# Antibody Fv variants against an ABC transporter substrate-binding protein

The target is the branched-chain amino acid ABC transporter substrate-binding protein from Eubacteriales.

Target sequence: MSVVDINKVDGIGISKDGNKLMLLITDHLDWTNEYEHIIHLQNKINAYINFLETEQYKEVYPNKQFEHYCIEIHFKYELSSNCLKFINVVNEQLKKNHITIETIVV

Starting Fv, numbered sequentially along each chain: VH: QITLKESGPTLVKPTQTLTLTCTFSGFSDPTLYNLFSWIRQPPGKALEWLASILRYFEIGNNPSLKSRLTVTKDTSKNQVVLTMTNMDPVDTATYYCARMLLGKGEDTGLDVWGQGTLVTVSS VL: DIQMTQSPSSLSTSVGDRVTITCRASQGISNYLAWYQQKPGKAPKLLIYAASKLQSGVASRFSGSGSGTDFTFTISSLQPEDVATYFCQQYYTVDFTFGQGTKLEIK

Folding the sequences together gives this model.
Amino acid sequence: MSVVDINKVDGIGISKDGNKLMLLITDHLDWTNEYEHIIHLQNKINAYINFLETEQYKEVYPNKQFEHYCIEIHFKYELSSNCLKFINVVNEQLKKNHITIETIVV
Amino acid sequence: QITLKESGPTLVKPTQTLTLTCTFSGFSDPTLYNLFSWIRQPPGKALEWLASILRYFEIGNNPSLKSRLTVTKDTSKNQVVLTMTNMDPVDTATYYCARMLLGKGEDTGLDVWGQGTLVTVSS
Amino acid sequence: DIQMTQSPSSLSTSVGDRVTITCRASQGISNYLAWYQQKPGKAPKLLIYAASKLQSGVASRFSGSGSGTDFTFTISSLQPEDVATYFCQQYYTVDFTFGQGTKLEIK
């Protein structure tokens, strides 16, 4: 399951209240190659932003409208401090687009 | 005692929509870390993954099947549901549901399978 | 997607023999590789996960090795009940892919 595959949406769903479109990134990488790991995350997140901007989710949900979008990242390993800083910067940049990033360590 | 069972029609006509249900039991609460997968096998051919679901996320875009597939999960009914539109005779296969347990460090592989259900697509 | 090439496509050998089946991935998949056994009319059964880890309840004559792109599955001493088709599977990406299978028969 794969943060390294920019051509795939790892998962797609709807929040319990029905108002958010949820996208999943599965991140199986450890932090031994931190720089390359963060580049994979950046590339994957950018692909998801394009997926949202081009409304490709309407292939799955043709009759649904969403007010907010959430990218949920499931990490196999605890985040490094630099990854946390990266996520915070990206979250601030995405506020105007009604997109948030949430992280879970599995 | 963890079990999966597929149910649904065994015969469908071309262009119809197939709906298959996987009923799961014996799982510990919550099933949030159980990845449920639909996999098919045409007679005498290789296994082909279709789609998966984790929590409320539909996972998977089998490239050859793109927009034909939808997977949902109803935890209150212990069910995972596959919907596949515009069925064609080449979709004739045994359809399985299976589970992978996601774990810190290592995932288990697909360690629980249903018995499978043969779906024939014919006029 | 990641293509899994399995070899040989079929194999006929004797009880007690050592059996070796190989699986090659079209790109690196680390150790995210599983092996399954499938008997006619039955669902696949997981034997090996993480390339080399034996699933609970599976006989110790089954083993796996490899990492990256090249993987090997071994039956150290073939038993009559091991007649089946064997599949490798990658789960490195969300798009699971399976090898075409190796049909194992006894002479």

All structures and binding outcomes described here are computed predictions, and none comes from an experiment.

## CDR-H2 and CDR-L3

What happens when VH F57L is combined with VH E106G? In the starting design, Phe57 lies against target Gly11, Ile12, Met22, Leu23, Leu24 and Glu72, while Glu106 only grazes target Lys76. The pair is predicted to destabilize the complex severely, and no reliable binding pose emerges. Leucine may be too small to cover the ring's broad patch, although a more flexible CDR-H3 could also contribute.

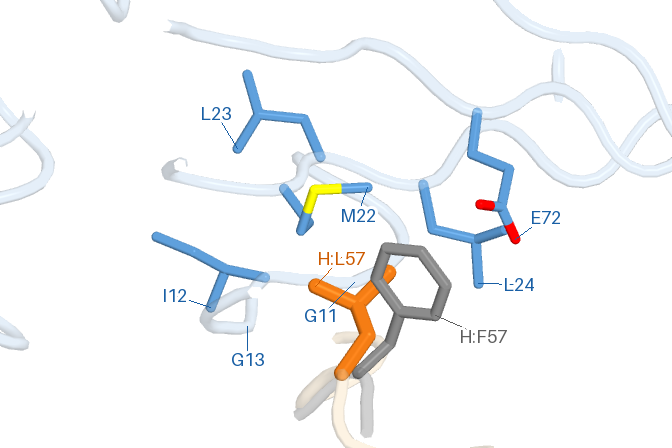
VH F57L is overlaid on the earlier pose near target Ile12, Met22, Leu24 and Glu72, with the old side chain gray, the new one orange and target residues blue. The close-ups each come from a single predicted structure, whose polar contacts are dashed; only those that persist from model to model count as bonds in the text.

How does a candidate with VH R55Y and VL Y91L fare? Arg55 forms a salt bridge with target Glu72, and Tyr91 brushes target Met1. These substitutions are predicted to impair binding greatly, leaving the Fv without a clear placement. Loss of the charge pair is a plausible cause, but its effect cannot be separated from the VL change.

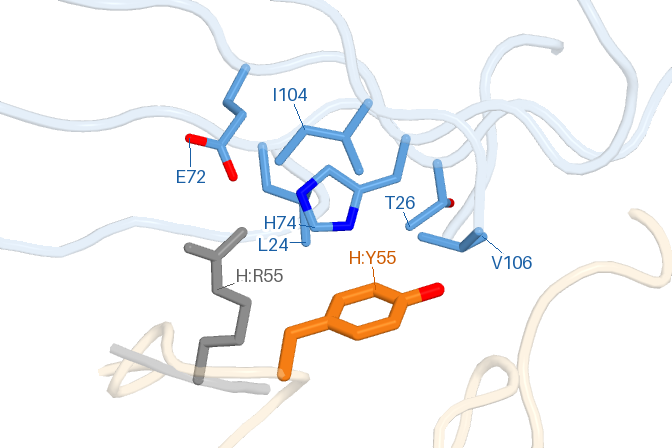
VH R55Y is shown with target Glu72, His74, Ile104 and their neighbors.

What does VL V94K do alone? Val94 rests against target Met1 and Asp10. Lysine is predicted to improve binding, and this candidate becomes the current lead. Lys94 lies against target Thr26, while VH Phe57 loses its contact with target Gly11. Longer reach and a positive charge near the target's acidic Asp10 may both help, though no salt bridge is modelled between them.

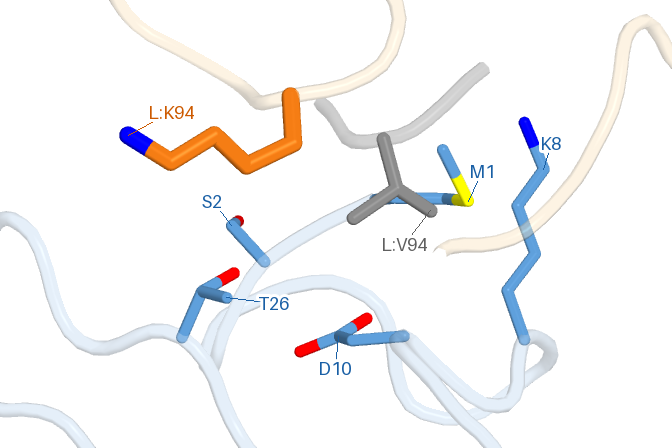
VL V94K appears among target Met1, Ser2, Lys8, Asp10 and Thr26.

With VL Lys94 carried forward, what follows from VH F57S and VL D95G? Phe57 covers the target patch around Ile12, Met22 and Leu24. Asp95 touches target Met1, hydrogen-bonds to its backbone and forms a salt bridge with target Lys8. The combination is predicted to be highly deleterious, with no dependable pose. Both replacements are much smaller, so the Fv probably loses support at two sites at once.

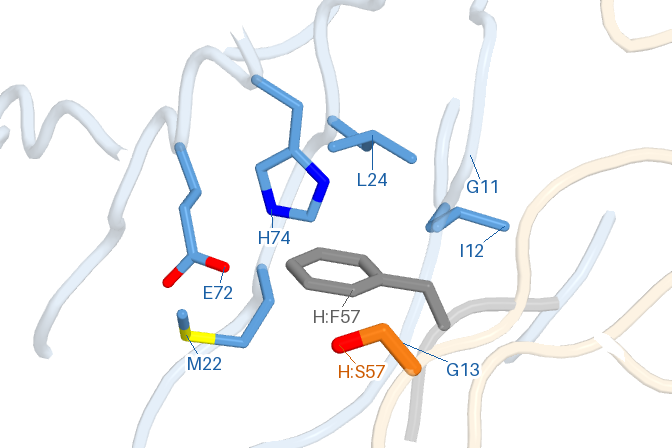
VH F57S is superimposed on the earlier pose beside target Ile12, Met22, Leu24 and Glu72.

## Along CDR-H2

What is the effect of VH Y56T? In the current lead, Tyr56 leans on target Met22. This single substitution is predicted to destabilize the complex greatly, and the bound arrangement becomes uncertain. Aromatic rings pair well with methionine, and a short, branched threonine probably cannot reach far enough to replace that contact.

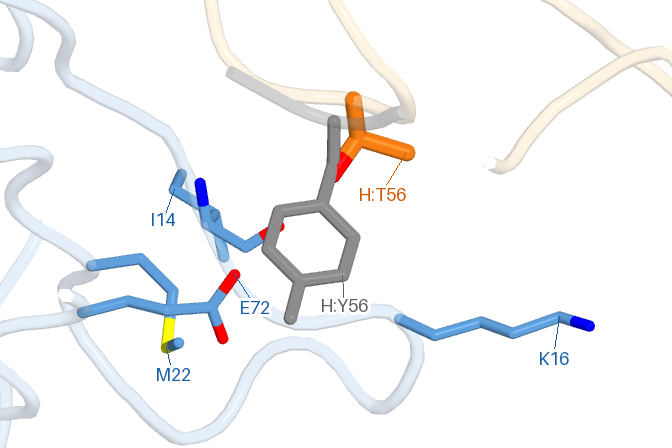
VH Y56T is placed on the earlier pose with target Ile14, Lys16, Met22 and Glu72.

What comes of adding a side chain through VH G60F? Gly60 shares a backbone-to-backbone hydrogen bond with target Asp10. Phenylalanine is predicted to impair binding severely, and the candidate has no convincing pose. Its large, rigid ring may be hard to accommodate where the two backbones approach so closely.

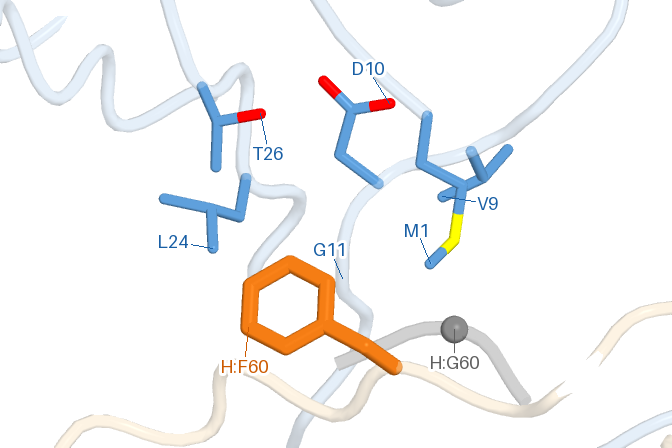
VH G60F is overlaid on the earlier pose near target Met1, Val9, Asp10 and Gly11.

And what about VH G60L? It replaces the same glycine, with its backbone bond to target Asp10. Leucine is predicted to stabilize the complex greatly and joins VL Lys94 in the current lead. Leu60 gives up the hydrogen bond and only skims target Met1, but three contacts appear elsewhere: VH Glu58 with target Ile12, VH Ile59 with target Leu24, and VH Leu102 with target Val106. The benefit may therefore be indirect, with a side chain smaller and more adaptable than phenylalanine helping the loops settle.

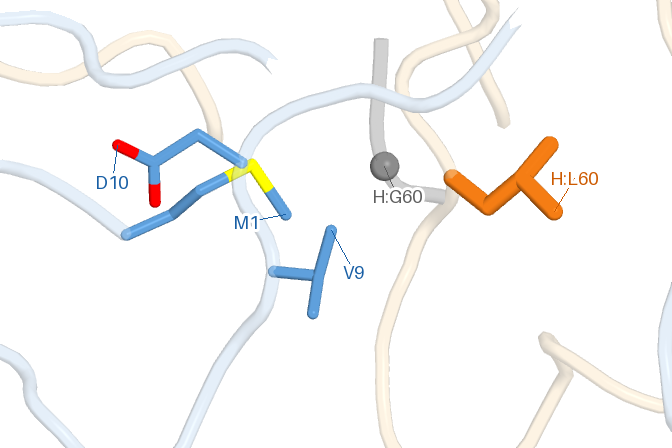
VH G60L is shown beside target Met1, Val9 and Asp10.

How does the interface respond to VH F57M? Phe57 contacts target Ile12, Met22, Leu23, Leu24 and Glu72. The substitution is predicted to be strongly deleterious. Methionine keeps all those partners except Leu23, and VH Glu58 stops packing against target Ile12. Hydrophobic character alone seems insufficient here, and the flat shape of the ring probably matters.

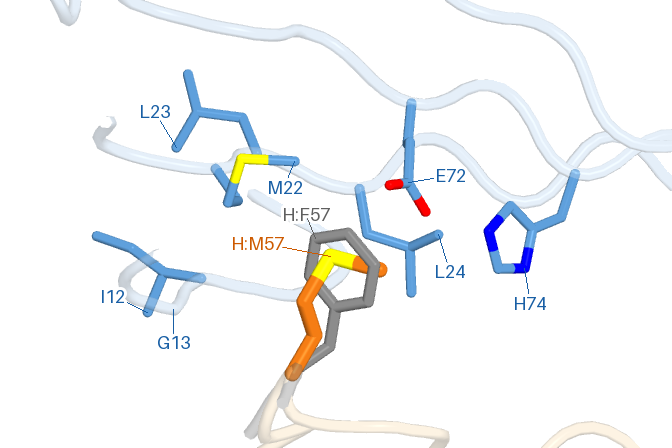
VH F57M faces target Ile12, Met22, Leu23, Leu24 and Glu72.

## CDR-L3 and the VH loops

What does VL D95W change? Asp95 holds target Met1 through packing and a hydrogen bond to its backbone, and pairs with the charge of target Lys8. Tryptophan is predicted to impair binding sharply. It touches both residues but makes neither polar interaction, which likely explains much of the cost. VH Tyr33 also loses contact with target Val106, as does VH Ile59 with target Met1.

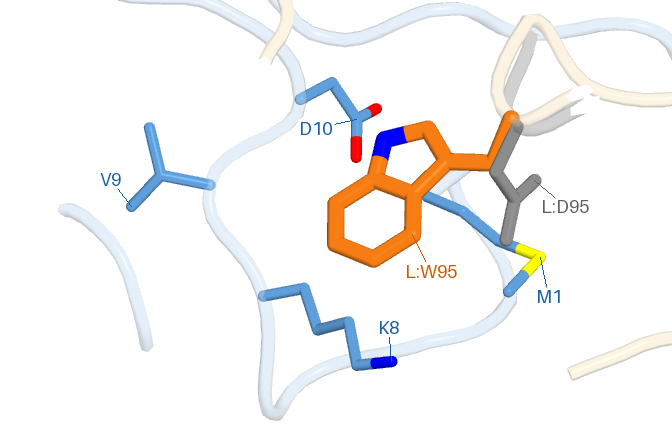
VL D95W appears with target Met1, Lys8, Val9 and Asp10.

What happens with VH L32D and VH K104R together? Leu32 has no consistent target contact, while Lys104 lightly touches target Glu78, Val105 and Val106. The pair is predicted to destabilize the complex greatly. Neither new residue engages the target steadily, and the Fv shifts, losing the salt bridge from VH Asp107 to target Lys76 and the packing of VH Glu58 against target Ile12. That movement may account for the result, but this candidate does not isolate its cause.

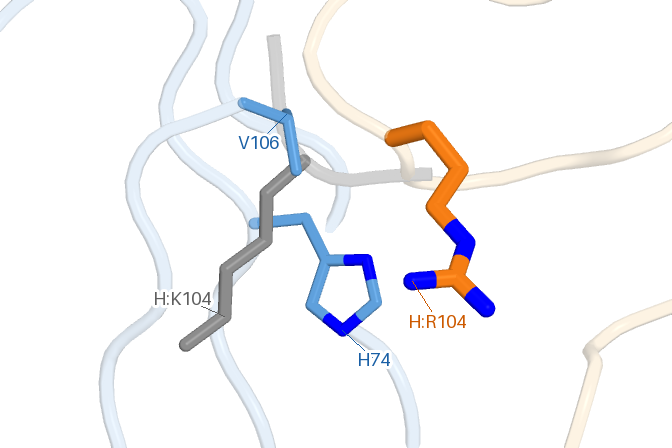
VH K104R is shown near target His74 and Val106, with the previous binder overlaid on the new pose.

Where do VH L102D and VL Y92H leave the design? Leu102 sits against target Val106, and Tyr92 against target His28. Together they are predicted to be highly deleterious, and no trustworthy pose results. Aspartate is a poor partner for valine, and histidine offers less ring surface than tyrosine, so either change could be responsible.

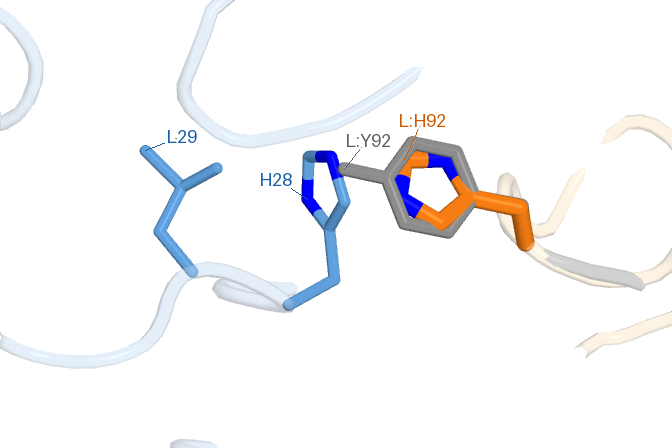
VL Y92H is superimposed on the earlier pose next to target His28 and Leu29.

How does VL K94M compare with the current lead? Lys94 lies along target Thr26. Methionine is predicted to impair binding, so lysine stays. Met94 still reaches Thr26, although VH Glu58 no longer packs against target Ile12. Because the two side chains have similar reach, the difference suggests that lysine's charged tip contributes.

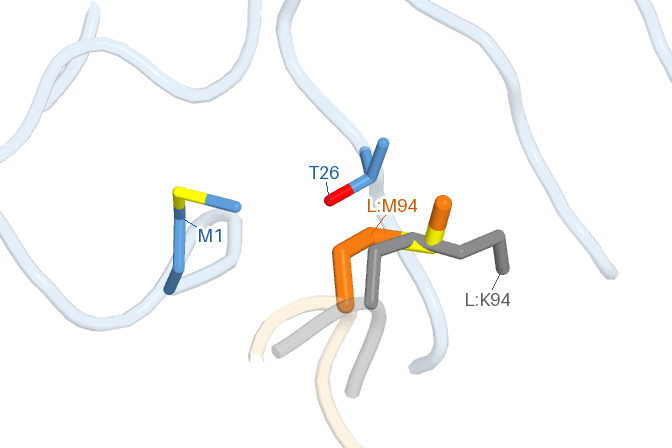
VL K94M is drawn with target Met1 and Thr26.

What results from pairing VH L54S with VL T93L? Both original residues make only glancing contacts, Leu54 with target His74 and Thr93 with target Met1, Ser2 and His28. The pairing is predicted to destabilize the complex severely, leaving no well-defined pose. Such light contacts do not explain so large an effect, though either residue might help shape its own loop.

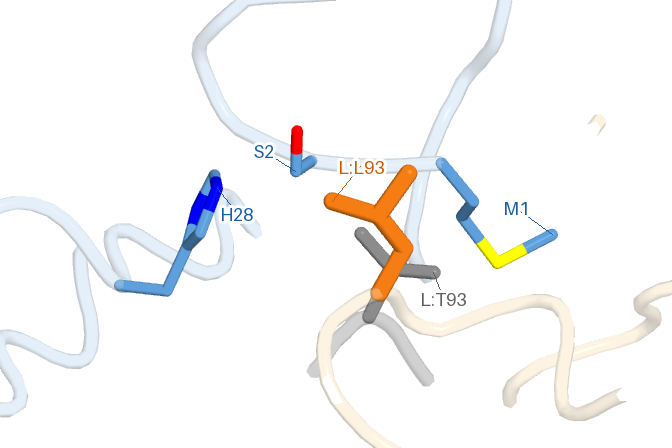
VL T93L is placed on the earlier pose near target Met1, Ser2 and His28.

What do VH F57Y and VH L102I bring? Phe57 occupies its patch of target Ile12, Met22, Leu23, Leu24 and Glu72, and Leu102 meets target Val106. The substitutions are predicted to impair binding greatly. Tyr57 nevertheless keeps the patch, adds target Gly11 and hydrogen-bonds to Glu72. Meanwhile, Ile102 has no stable target contact, and VH Glu58 loses its packing against target Ile12. The cost of burying a hydroxyl, the lost packing, or both may outweigh the added bond.

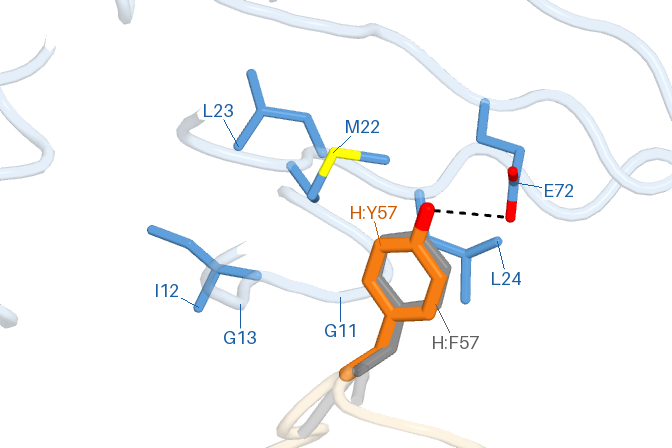
VH F57Y is shown against target Gly11, Ile12, Met22, Leu24 and Glu72.

How does VL D95V turn out? Asp95 again starts with its packing and hydrogen bond to target Met1 and its salt bridge to target Lys8. Valine is predicted to be strongly deleterious. It retains only the packing against Met1, and the packing between VH Glu58 and target Ile12 disappears. With both a small and a large hydrophobic residue disfavored, this position appears to depend on aspartate's polar chemistry.

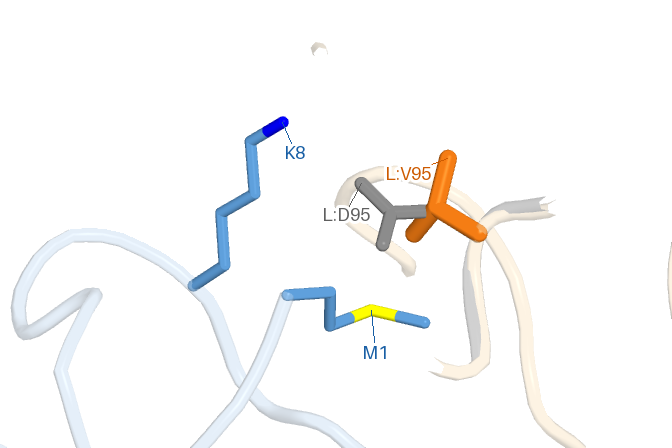
VL D95V appears beside target Met1 and Lys8.

## Around target His74 and Tyr77

What happens when VH L32D accompanies VH L54I? Leu32 makes no lasting target contact, and Leu54 just brushes target His74. The pair is predicted to be beneficial, and both substitutions enter the current lead. Their own contacts are unchanged, but VH Arg55 now reaches target Ile104 and VH Phe57 reaches target His74. A subtle adjustment of CDR-H2 is plausible, though neither substitution can be credited alone. The result also suggests that L32D by itself does not explain the earlier loss with VH K104R.

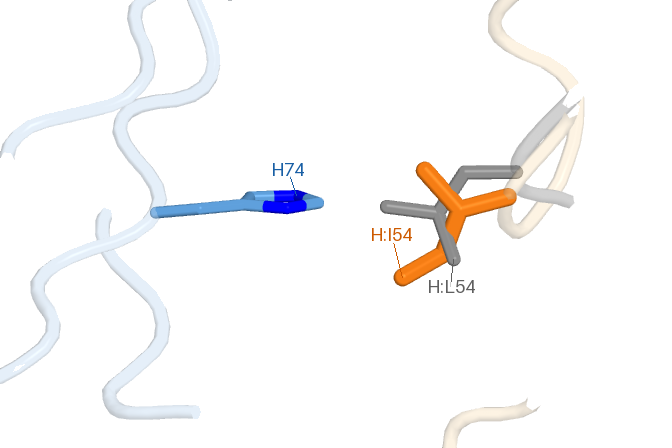
VH L54I is drawn next to target His74.

What difference does VL Y32H make? Tyr32 rests on target Lys76 and hydrogen-bonds to target Tyr77. The substitution is predicted to be roughly neutral, and the current lead keeps tyrosine. His32 makes only faint contact with Tyr77, which suggests that the tyrosine's interactions add little net stability.

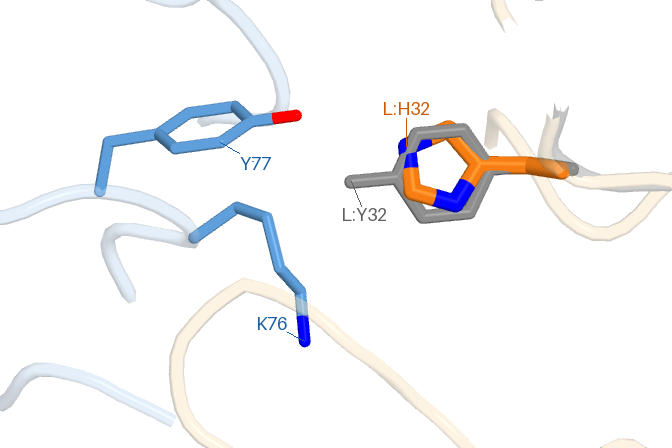
VL Y32H is shown with target Lys76 and Tyr77.

How do VH R55W and VL K94L fare together? Arg55 forms a salt bridge with target Glu72 and touches target Ile104, while Lys94 contacts target Thr26. The combination is predicted to destabilize the complex greatly. Trp55 lies against target His74 and Ile104 without the salt bridge, and Leu94 only grazes target Met1, Asp10 and Thr26. VL Tyr32 also loses its hydrogen bond to target Tyr77. Removing positive charges near acidic target residues probably hurts, though each substitution's share is unknown.

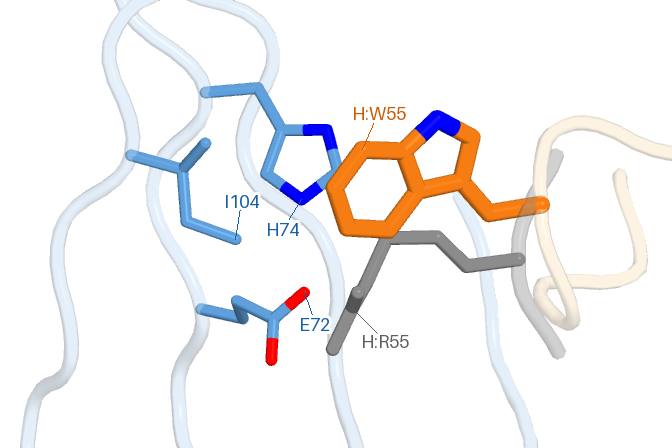
VH R55W appears with target Glu72, His74 and Ile104.

## The whole interface

Which candidate comes out best overall? It carries VH L32D, L54I and G60L together with VL V94K. This set is predicted to improve binding greatly over the starting design, and the interface is modelled with confidence.

Its sequence is: VH: QITLKESGPTLVKPTQTLTLTCTFSGFSDPTDYNLFSWIRQPPGKALEWLASIIRYFEILNNPSLKSRLTVTKDTSKNQVVLTMTNMDPVDTATYYCARMLLGKGEDTGLDVWGQGTLVTVSS VL: DIQMTQSPSSLSTSVGDRVTITCRASQGISNYLAWYQQKPGKAPKLLIYAASKLQSGVASRFSGSGSGTDFTFTISSLQPEDVATYFCQQYYTKDFTFGQGTKLEIK

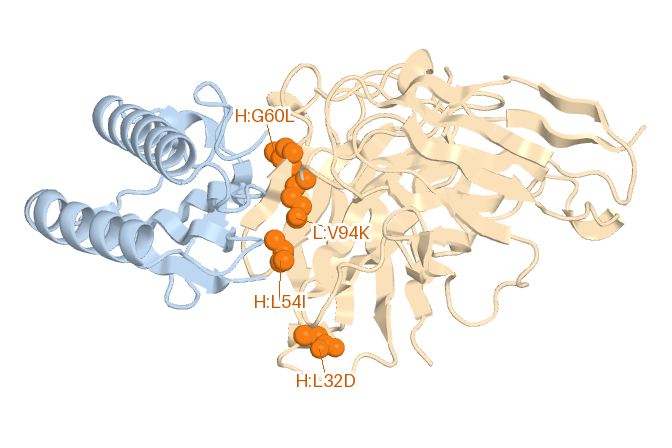
The whole complex is shown with the target pale blue, the binder pale orange and the side chains that differ from the start as orange spheres.

What does this target want from a binder? The predictions favor a CDR-H2 laid against the target's strands. At its center, VH Phe57 covers target Ile12, Met22 and Leu24, flanked by aromatic VH Tyr56 on target Met22 and positive VH Arg55 at target Glu72. VH Glu58 supplies a backbone hydrogen bond, and VH Ile59 adds hydrophobic packing. Leucine is favored at VH position 60, as is the pair of VH Asp32 and Ile54, apparently through effects on other residues.

In CDR-L3, the predictions favor lysine at VL position 94, by target Thr26, and aspartate at VL position 95, by the target's N-terminus. The best candidate also retains VL Tyr92 against target His28, VH Tyr33 against target Val106, and VH Asp107 paired with target Lys76, while VL position 32 tolerates either tyrosine or histidine.

The predictions argue against replacing the rings at VH positions 56 and 57 with nonaromatic side chains, putting phenylalanine at VH position 60, or exchanging the CDR-L3 charges for hydrophobic groups. Replacing VH Arg55 or Leu102 also looks unfavorable, although that evidence comes only from paired substitutions.